# A nanobody against a HicB-like antitoxin

The target was a HicB-like antitoxin domain-containing protein from Ferroplasma sp. Type II, and the sequence used may be just one domain of it. The binding site spanned several strands, their adjoining loops and a helical face, with many acidic side chains among them.

Target sequence: MRFTVVLEKDEDNIYVATVPALPGCISDGRTVEEAMSNIKEAIQGYIDDMKSDGEPIPHDIDIIGNVELNA

Starting nanobody (VHH, 115 residues): QVQLQESGGGLVQAGGSLRLSCAVSGITISDAIMYWYRQAPGKQRELVAIITPHGHTWYADSAKGRFTISRDNTKNTVYLQMDNLKPEDTAVYYCNALFEGTNYWGQGTQVTVSS

This is the structural model for those sequences.
Amino acid sequence: MRFTVVLEKDEDNIYVATVPALPGCISDGRTVEEAMSNIKEAIQGYIDDMKSDGEPIPHDIDIIGNVELNA
Amino acid sequence: QVQLQESGGGLVQAGGSLRLSCAVSGITISDAIMYWYRQAPGKQRELVAIITPHGHTWYADSAKGRFTISRDNTKNTVYLQMDNLKPEDTAVYYCNALFEGTNYWGQGTQVTVSS
């Protein structure tokens, strides 16, 4: 199963990772690799908790798009 | 051994405040994702707040603007400041740590908000 992760770098150059399909699934890291590793663990914990509660697992988002504007 | 010990719960009137503490031993809290959960009688456990290893925070809609998660890395302790408490906040509050793929849980502390 797959989940889309969004990475954003903050003003201290720390990457914050969130998962659009899983509200409250968040972690961070000093590098992209660290943030991706940490969010993978967070996703697993999130999903395991949902399974223990008998909740259906959300589907990942369908599409990511980018729109470029002339400035 | 990893241990999480919650404290600071109790009985409070609506509109009041409480500060919960989660004293942690056996791991360093800045290497973990730290969570607060709560569970009211007859309801599923719900996520309330998160603080990430580098200090980023997240709050459930029910907690935003009223609850604040924080930590003191020198005391290896996580806090939940709860302001403007409502009867619907009545629950057992649990501290949880995700560290190196393993979840560690505290025993919970009771918060009761009377109207």

All structures and binding outcomes here were computed, and none came from an assay. Residues are numbered sequentially along each chain, not by an antibody scheme.

In the starting model, the nanobody's CDR2 lay across the target's strands, where T52, H54 and H56 all hydrogen-bonded to target D28. Binder I50 and W58 rested near the target loop at G24. In CDR3, the backbone of G101 bonded to target E41. From the framework, R45 formed a salt bridge with target D49, and Q44 bonded to the backbone of target D53.

Each variant carried one mutation in the nanobody and was compared with the template, the best design up to that point.

## The helical face and the strands

L98->P, in CDR3, was predicted to be severely damaging. The leucine had only grazed target E41 and A42, yet with proline no reliable complex could be modelled. Proline restricts the backbone and lacks an amide hydrogen, so it may have distorted the base of the loop.

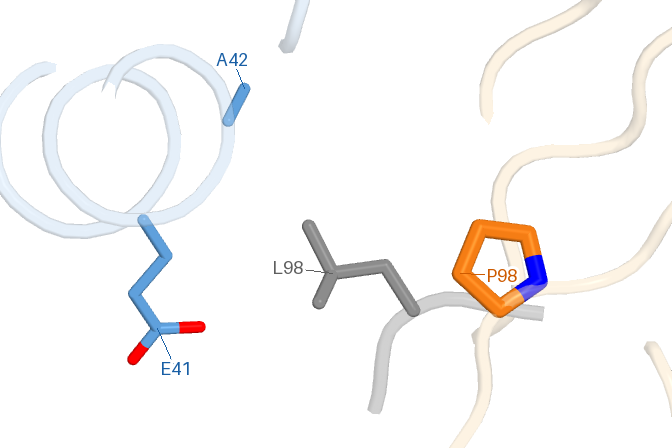
L98->P near target E41 and A42, with the old side chain in gray, the new one in orange and target residues in blue. Each close-up shows one of several predicted models, with close polar atoms joined by dashes; the description keeps to bonds found in a majority of the models.

H54->Y, in CDR2, was predicted to be advantageous and became the template. The histidine had packed against target I14, D28, G29 and R30 while its backbone bonded to D28. Tyrosine kept all of this and also reached target E34, packing against it and forming a hydrogen bond. The longer aromatic side chain, tipped with a hydroxyl, seemed well suited to spanning the distance from strand to helix.

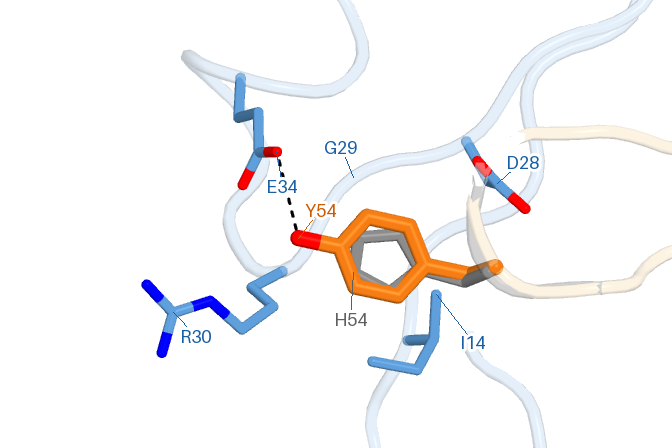
H54->Y with target I14, D28, G29, R30 and E34.

The prediction for L98->T was damaging. In this template the leucine lay against target A42, whereas the shorter threonine hardly reached A42 or E41. Binder I33 picked up contact with A42, and binder N103 bonded to the backbone of target G45, but these gains apparently did not replace the leucine's nonpolar bulk.

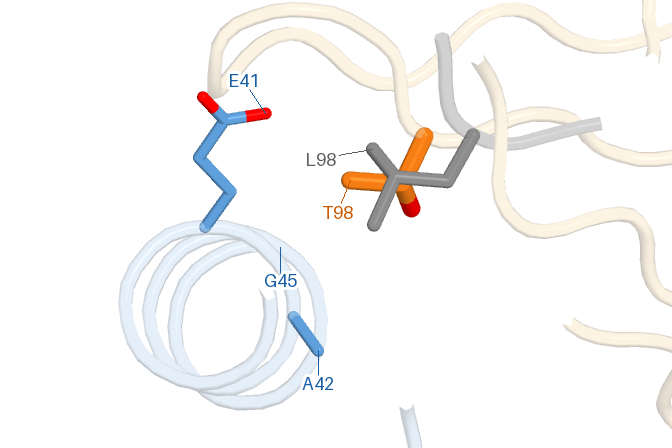
L98->T with target E41, A42 and G45.

In CDR1, I33->Q was predicted to be advantageous and was carried forward. Isoleucine had simply rested on target S27. Glutamine preserved that contact and added hydrogen bonds to S27 and the backbone of target I26, suggesting that this strand offered polar partners a hydrocarbon could not use. Elsewhere, binder Y37 bonded to target D49, binder Q44 settled against target D53 and L98 against target E41, while I50 lost target G24.

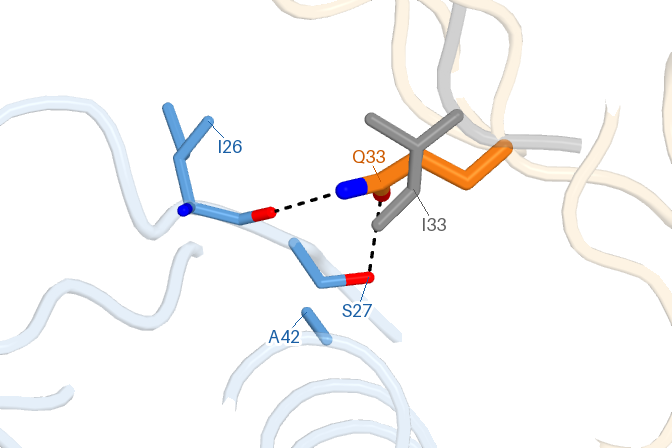
I33->Q with target I26, S27 and A42.

## Around target D28 and E41

T52->L, in CDR2, was predicted to be tolerated, with no real change, so the template stayed. Leucine covered target I26, S27 and D28 as threonine had, but could not hydrogen-bond to D28. Binder Y37 also lost its bond to target D49, while binder L47 gained contact with target G24. Nonpolar packing may have made up for the missing hydroxyl.

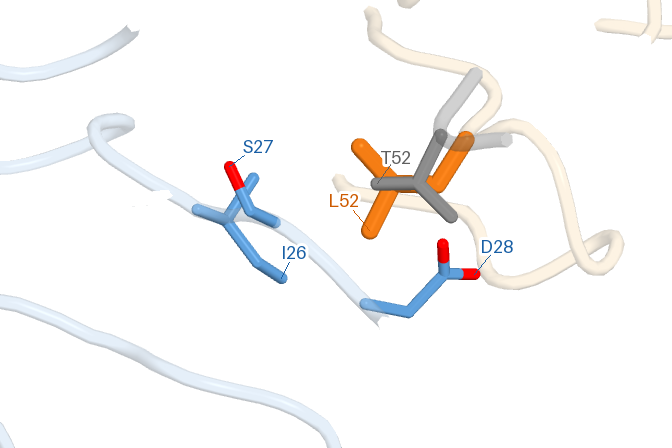
T52->L with target I26, S27 and D28.

G101->N, in CDR3, was also predicted to be tolerated and was not adopted. The backbone hydrogen bond to target E41 survived, and the new side chain lay against that glutamate. There was evidently room for asparagine, though the added contact brought no clear benefit.

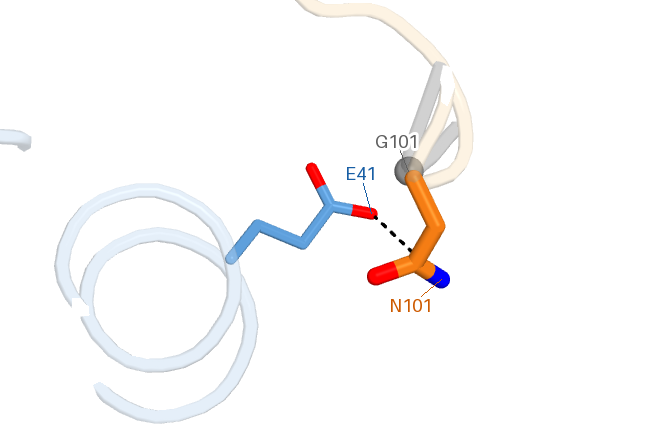
G101->N beside target E41.

Back in CDR2, Y54->Q was predicted to be damaging. Glutamine retained the packing on target I14, D28, G29 and R30 and the backbone bond to D28, but lost all contact with target E34. Binder W58 gained target I26, and the bond from Y37 to target D49 disappeared. Like the original histidine, glutamine fell short of E34, supporting the idea that tyrosine's reach mattered.

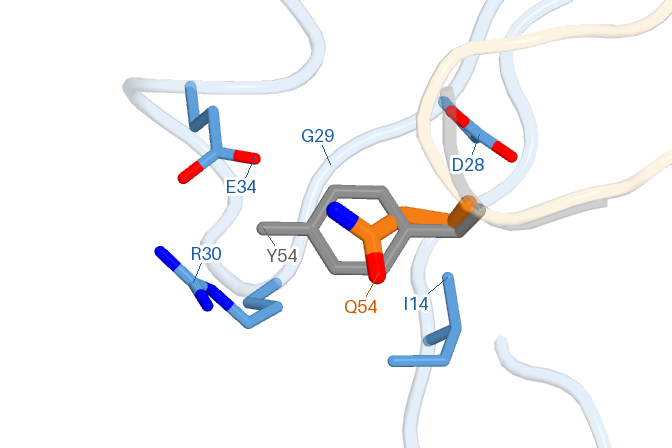
Y54->Q with target I14, D28, G29, R30 and E34.

Y54->V was predicted to be severely damaging. No dependable binding arrangement emerged, so there were no new contacts to inspect. A short, branched valine could presumably neither cover the surface from target I14 to R30 nor offer a hydrogen bond to target E34.

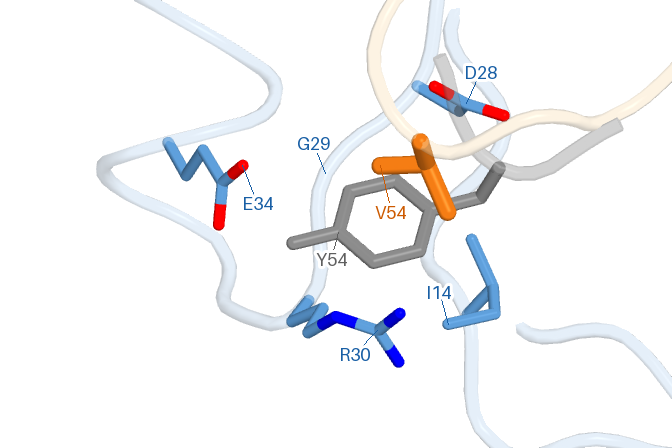
Y54->V near target I14, D28, G29, R30 and E34.

For G101->V, the predicted effect was damaging. Valine touched target E41, but the backbone hydrogen bond that both glycine and asparagine had made was gone, as was the bond from binder Y37 to target D49. Valine branches close to the main chain and may have disfavored the loop shape that the bond to E41 required.

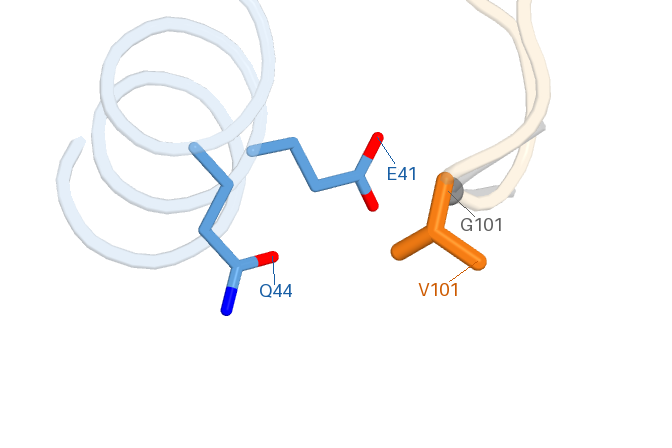
G101->V with target E41 and Q44.

Y54->D was predicted to be severely damaging, and the complex could not be modelled with confidence. The mutation removed the aromatic ring and introduced a negative charge where tyrosine had touched target D28 and E34. Lost packing and charge repulsion probably both contributed.

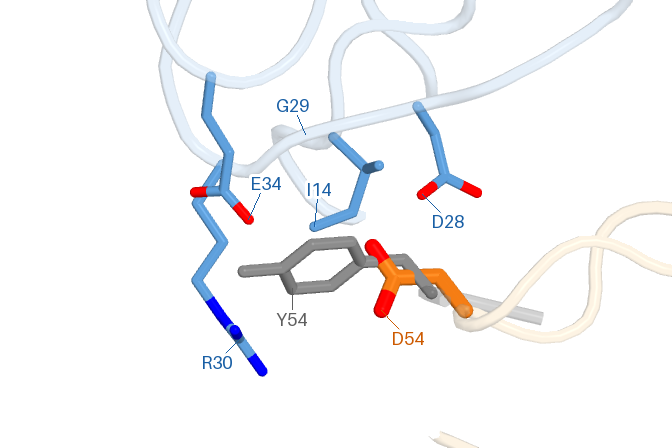
Y54->D near target I14, D28, G29, R30 and E34.

Shortening the CDR3 leucine with L98->A was predicted to be damaging. Leucine had leaned on target E41, whereas alanine made no lasting contact, and binder G101 lost its backbone bond to E41 as well. Together with the proline and threonine variants, this suggested that L98 both met the helix and helped hold CDR3 in position.

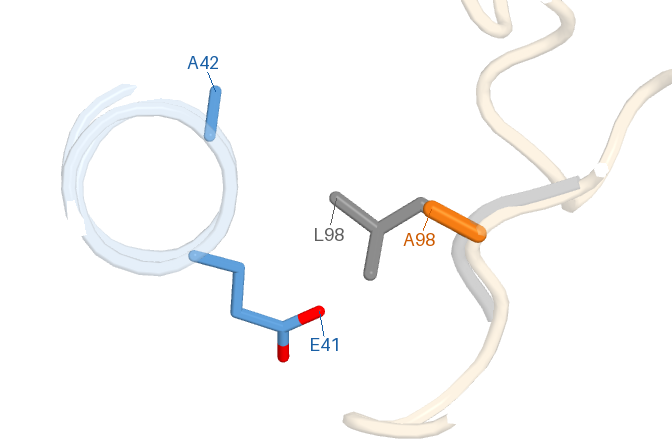
L98->A near target E41 and A42.

## CDR1 and the neighboring CDR2 loop

Y35->L, in CDR1, was predicted to be severely damaging. The tyrosine had only brushed target A42, and leucine made no persistent contact. The larger changes were nearby: binder Q33 lost both its packing and its hydrogen bond with target S27, and Y37 lost its bond to target D49. The ring may have supported neighboring binder residues, a role its own sparse contacts would not reveal.

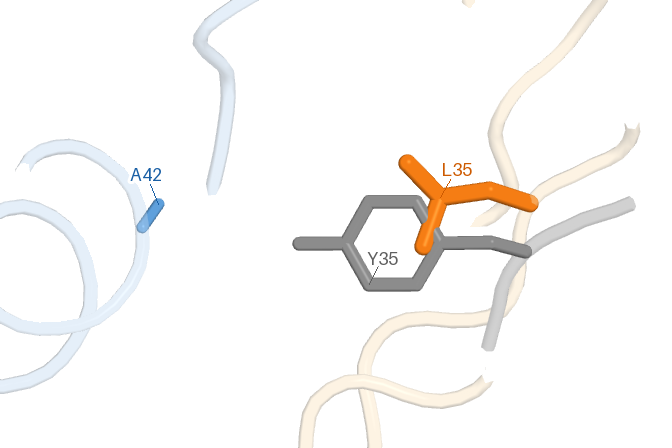
Y35->L near target A42.

Q33->Y was likewise predicted to be severely damaging. Tyrosine still lay on target S27, but the hydrogen bonds to S27 and the I26 backbone vanished. Binder Y37, Q44 and T52 lost contacts with target D49, D53 and S27, respectively, while I50 and W58 gained packing on target G24 and P23. Like isoleucine, tyrosine did not supply glutamine's bonds, and its bulk may also have shifted the interface.

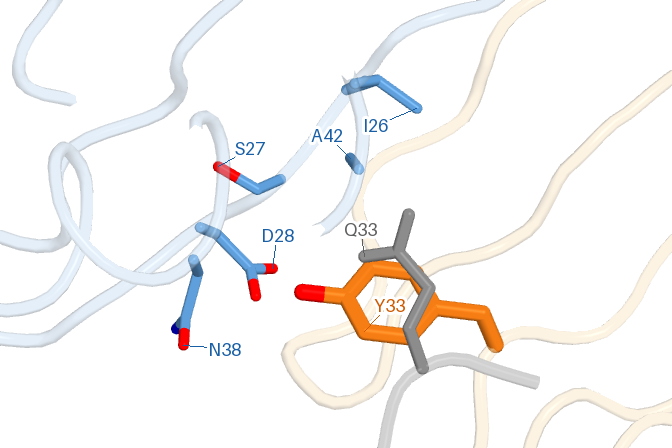
Q33->Y with target I26, S27, D28, N38 and A42.

P53->K, in CDR2, was predicted to be advantageous and entered the template. Proline had only skimmed target S27, D28 and N38. Lysine formed a salt bridge with target E34, and its backbone hydrogen-bonded to D28, something proline cannot do as a donor. Either the positive charge or the freed backbone could have helped on this acidic patch. The bond from binder Y37 to target D49 was lost, so it appeared to be dispensable.

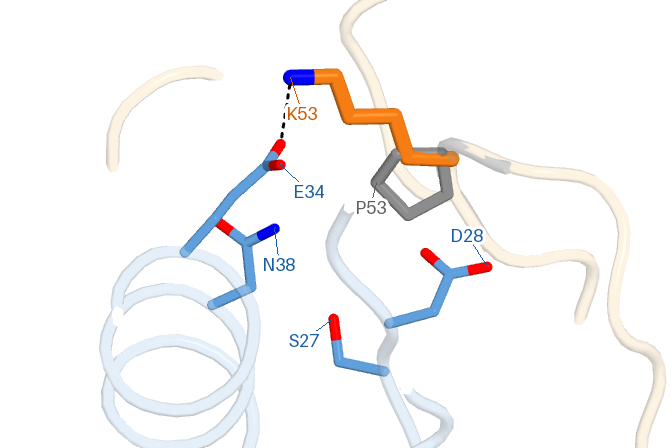
P53->K with target S27, D28, E34 and N38.

The conservative CDR1 mutation S30->T was predicted to be tolerated and left the template unchanged. Neither residue made sustained contact with the target. Binder K53 traded its salt bridge with target E34 for packing and a hydrogen bond with target N38, which suggested that the lysine had more than one workable partner.

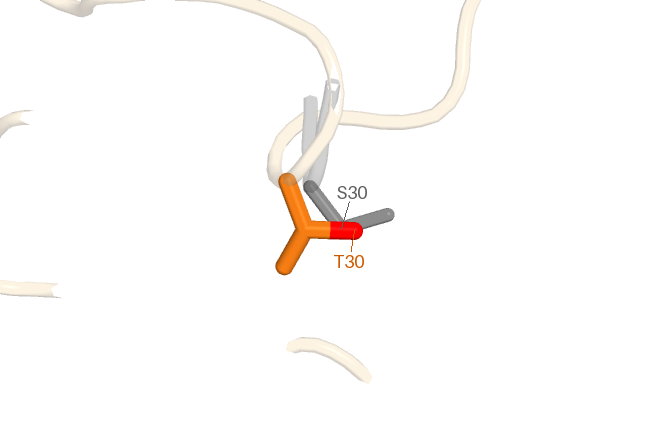
S30->T, with no target residue close enough to be drawn.

## The acidic patches and the strand at target I26

In CDR3, E100->D was predicted to be tolerated and was not kept. Glutamate had made only slight contact with target E41, and aspartate placed its negative charge close to that residue. The mutation exchanged one acid for another at the margin of the interface, which may explain why it mattered little.

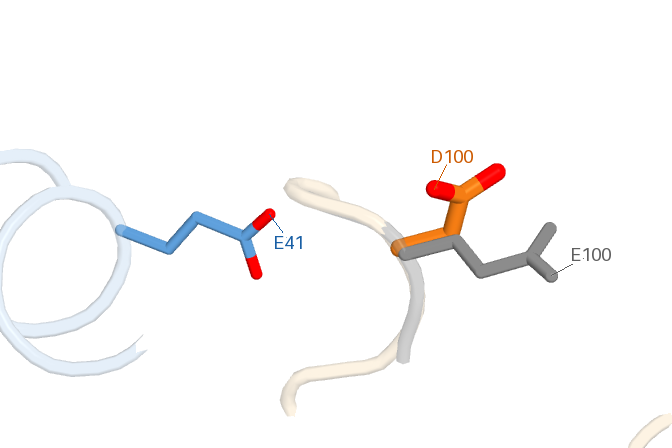
E100->D beside target E41.

Y54->D, now made in the template containing K53, was again predicted to be severely damaging. This time a complex could be inspected. Aspartate kept the backbone bond to target D28 and the packing on I14 and D28, but lost G29, R30 and E34 and brought like charges together at D28. Binder K53 gave up its bonds to D28 and E34 and turned to target N38. A neighboring positive charge did not rescue an acid here.

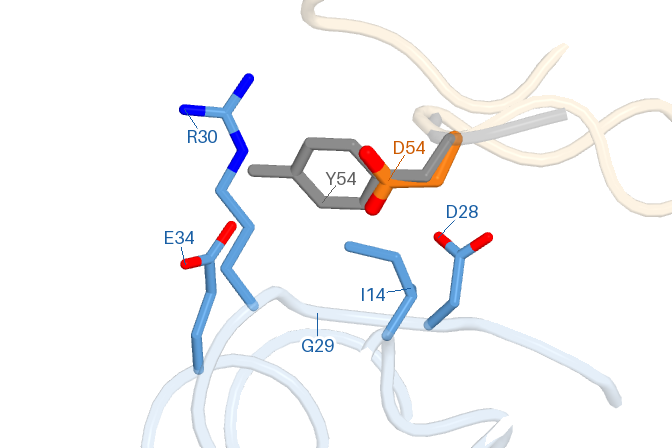
Y54->D in the K53 template, with target I14, D28, G29, R30 and E34.

I50->D, in CDR2, was predicted to be tolerated and was not carried forward. Isoleucine had touched target G24 and I26, while aspartate kept only I26. Binder Q44 gained contact with target E55, W58 gained target P23, and K53 switched from target E34 to N38. The contacts did not clearly explain why a charge was accepted in place of a hydrophobic side chain.

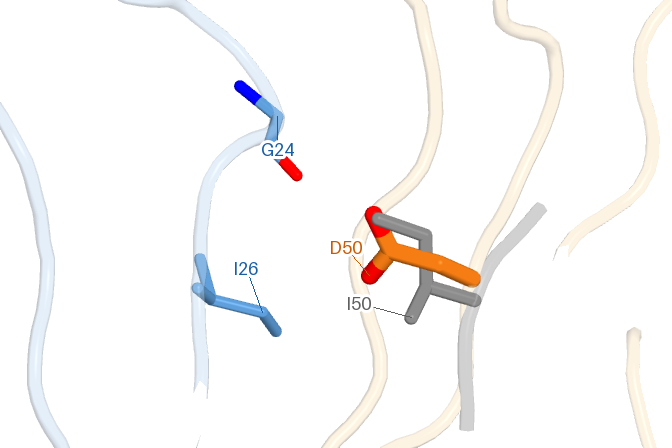
I50->D with target G24 and I26.

## The interface as a whole

The best design combined I33->Q + P53->K + H54->Y. It was predicted to be strongly advantageous relative to the starting nanobody, and its interface was modelled with confidence.

Final sequence: QVQLQESGGGLVQAGGSLRLSCAVSGITISDAQMYWYRQAPGKQRELVAIITKYGHTWYADSAKGRFTISRDNTKNTVYLQMDNLKPEDTAVYYCNALFEGTNYWGQGTQVTVSS

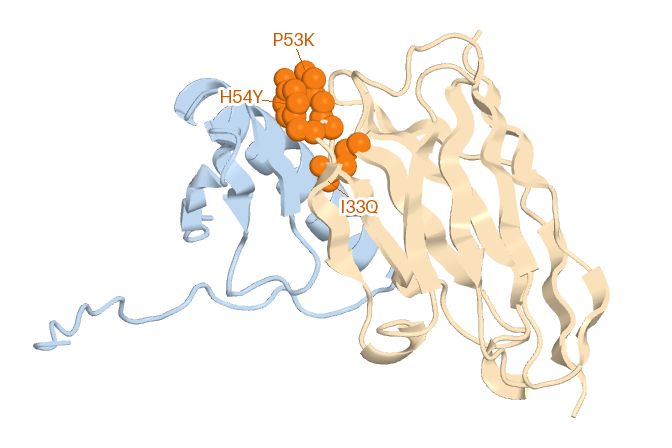
The whole final complex, with the target in pale blue, the binder in pale orange and the side chains that differ from the start as orange spheres.

The predictions favored an interface centered on CDR2 and the target strand from I26 to G29. Binder position 54 did best with tyrosine, which covered that surface and reached target E34. Position 53 preferred lysine to proline, pairing a free backbone amide with a side chain that could meet target E34 or N38. Position 33 favored glutamine, whose amide suited target S27 and the I26 backbone.

Along the helix, the models favored leucine at binder position 98 and either glycine or asparagine at 101, preserving the backbone bond to target E41. Binder Y35 was worth keeping despite its slight direct contact. Binder H56, R45 and Q44 also contributed contacts, but were never mutated, so their importance remained untested. Positions 30, 50, 52 and 100 accepted the substitutions tried.

The predictions argued against shorter side chains at 54, especially valine or an acid beside target D28. They also disfavored tyrosine at 33, leucine at 35, valine at 101, and proline or a small residue at 98.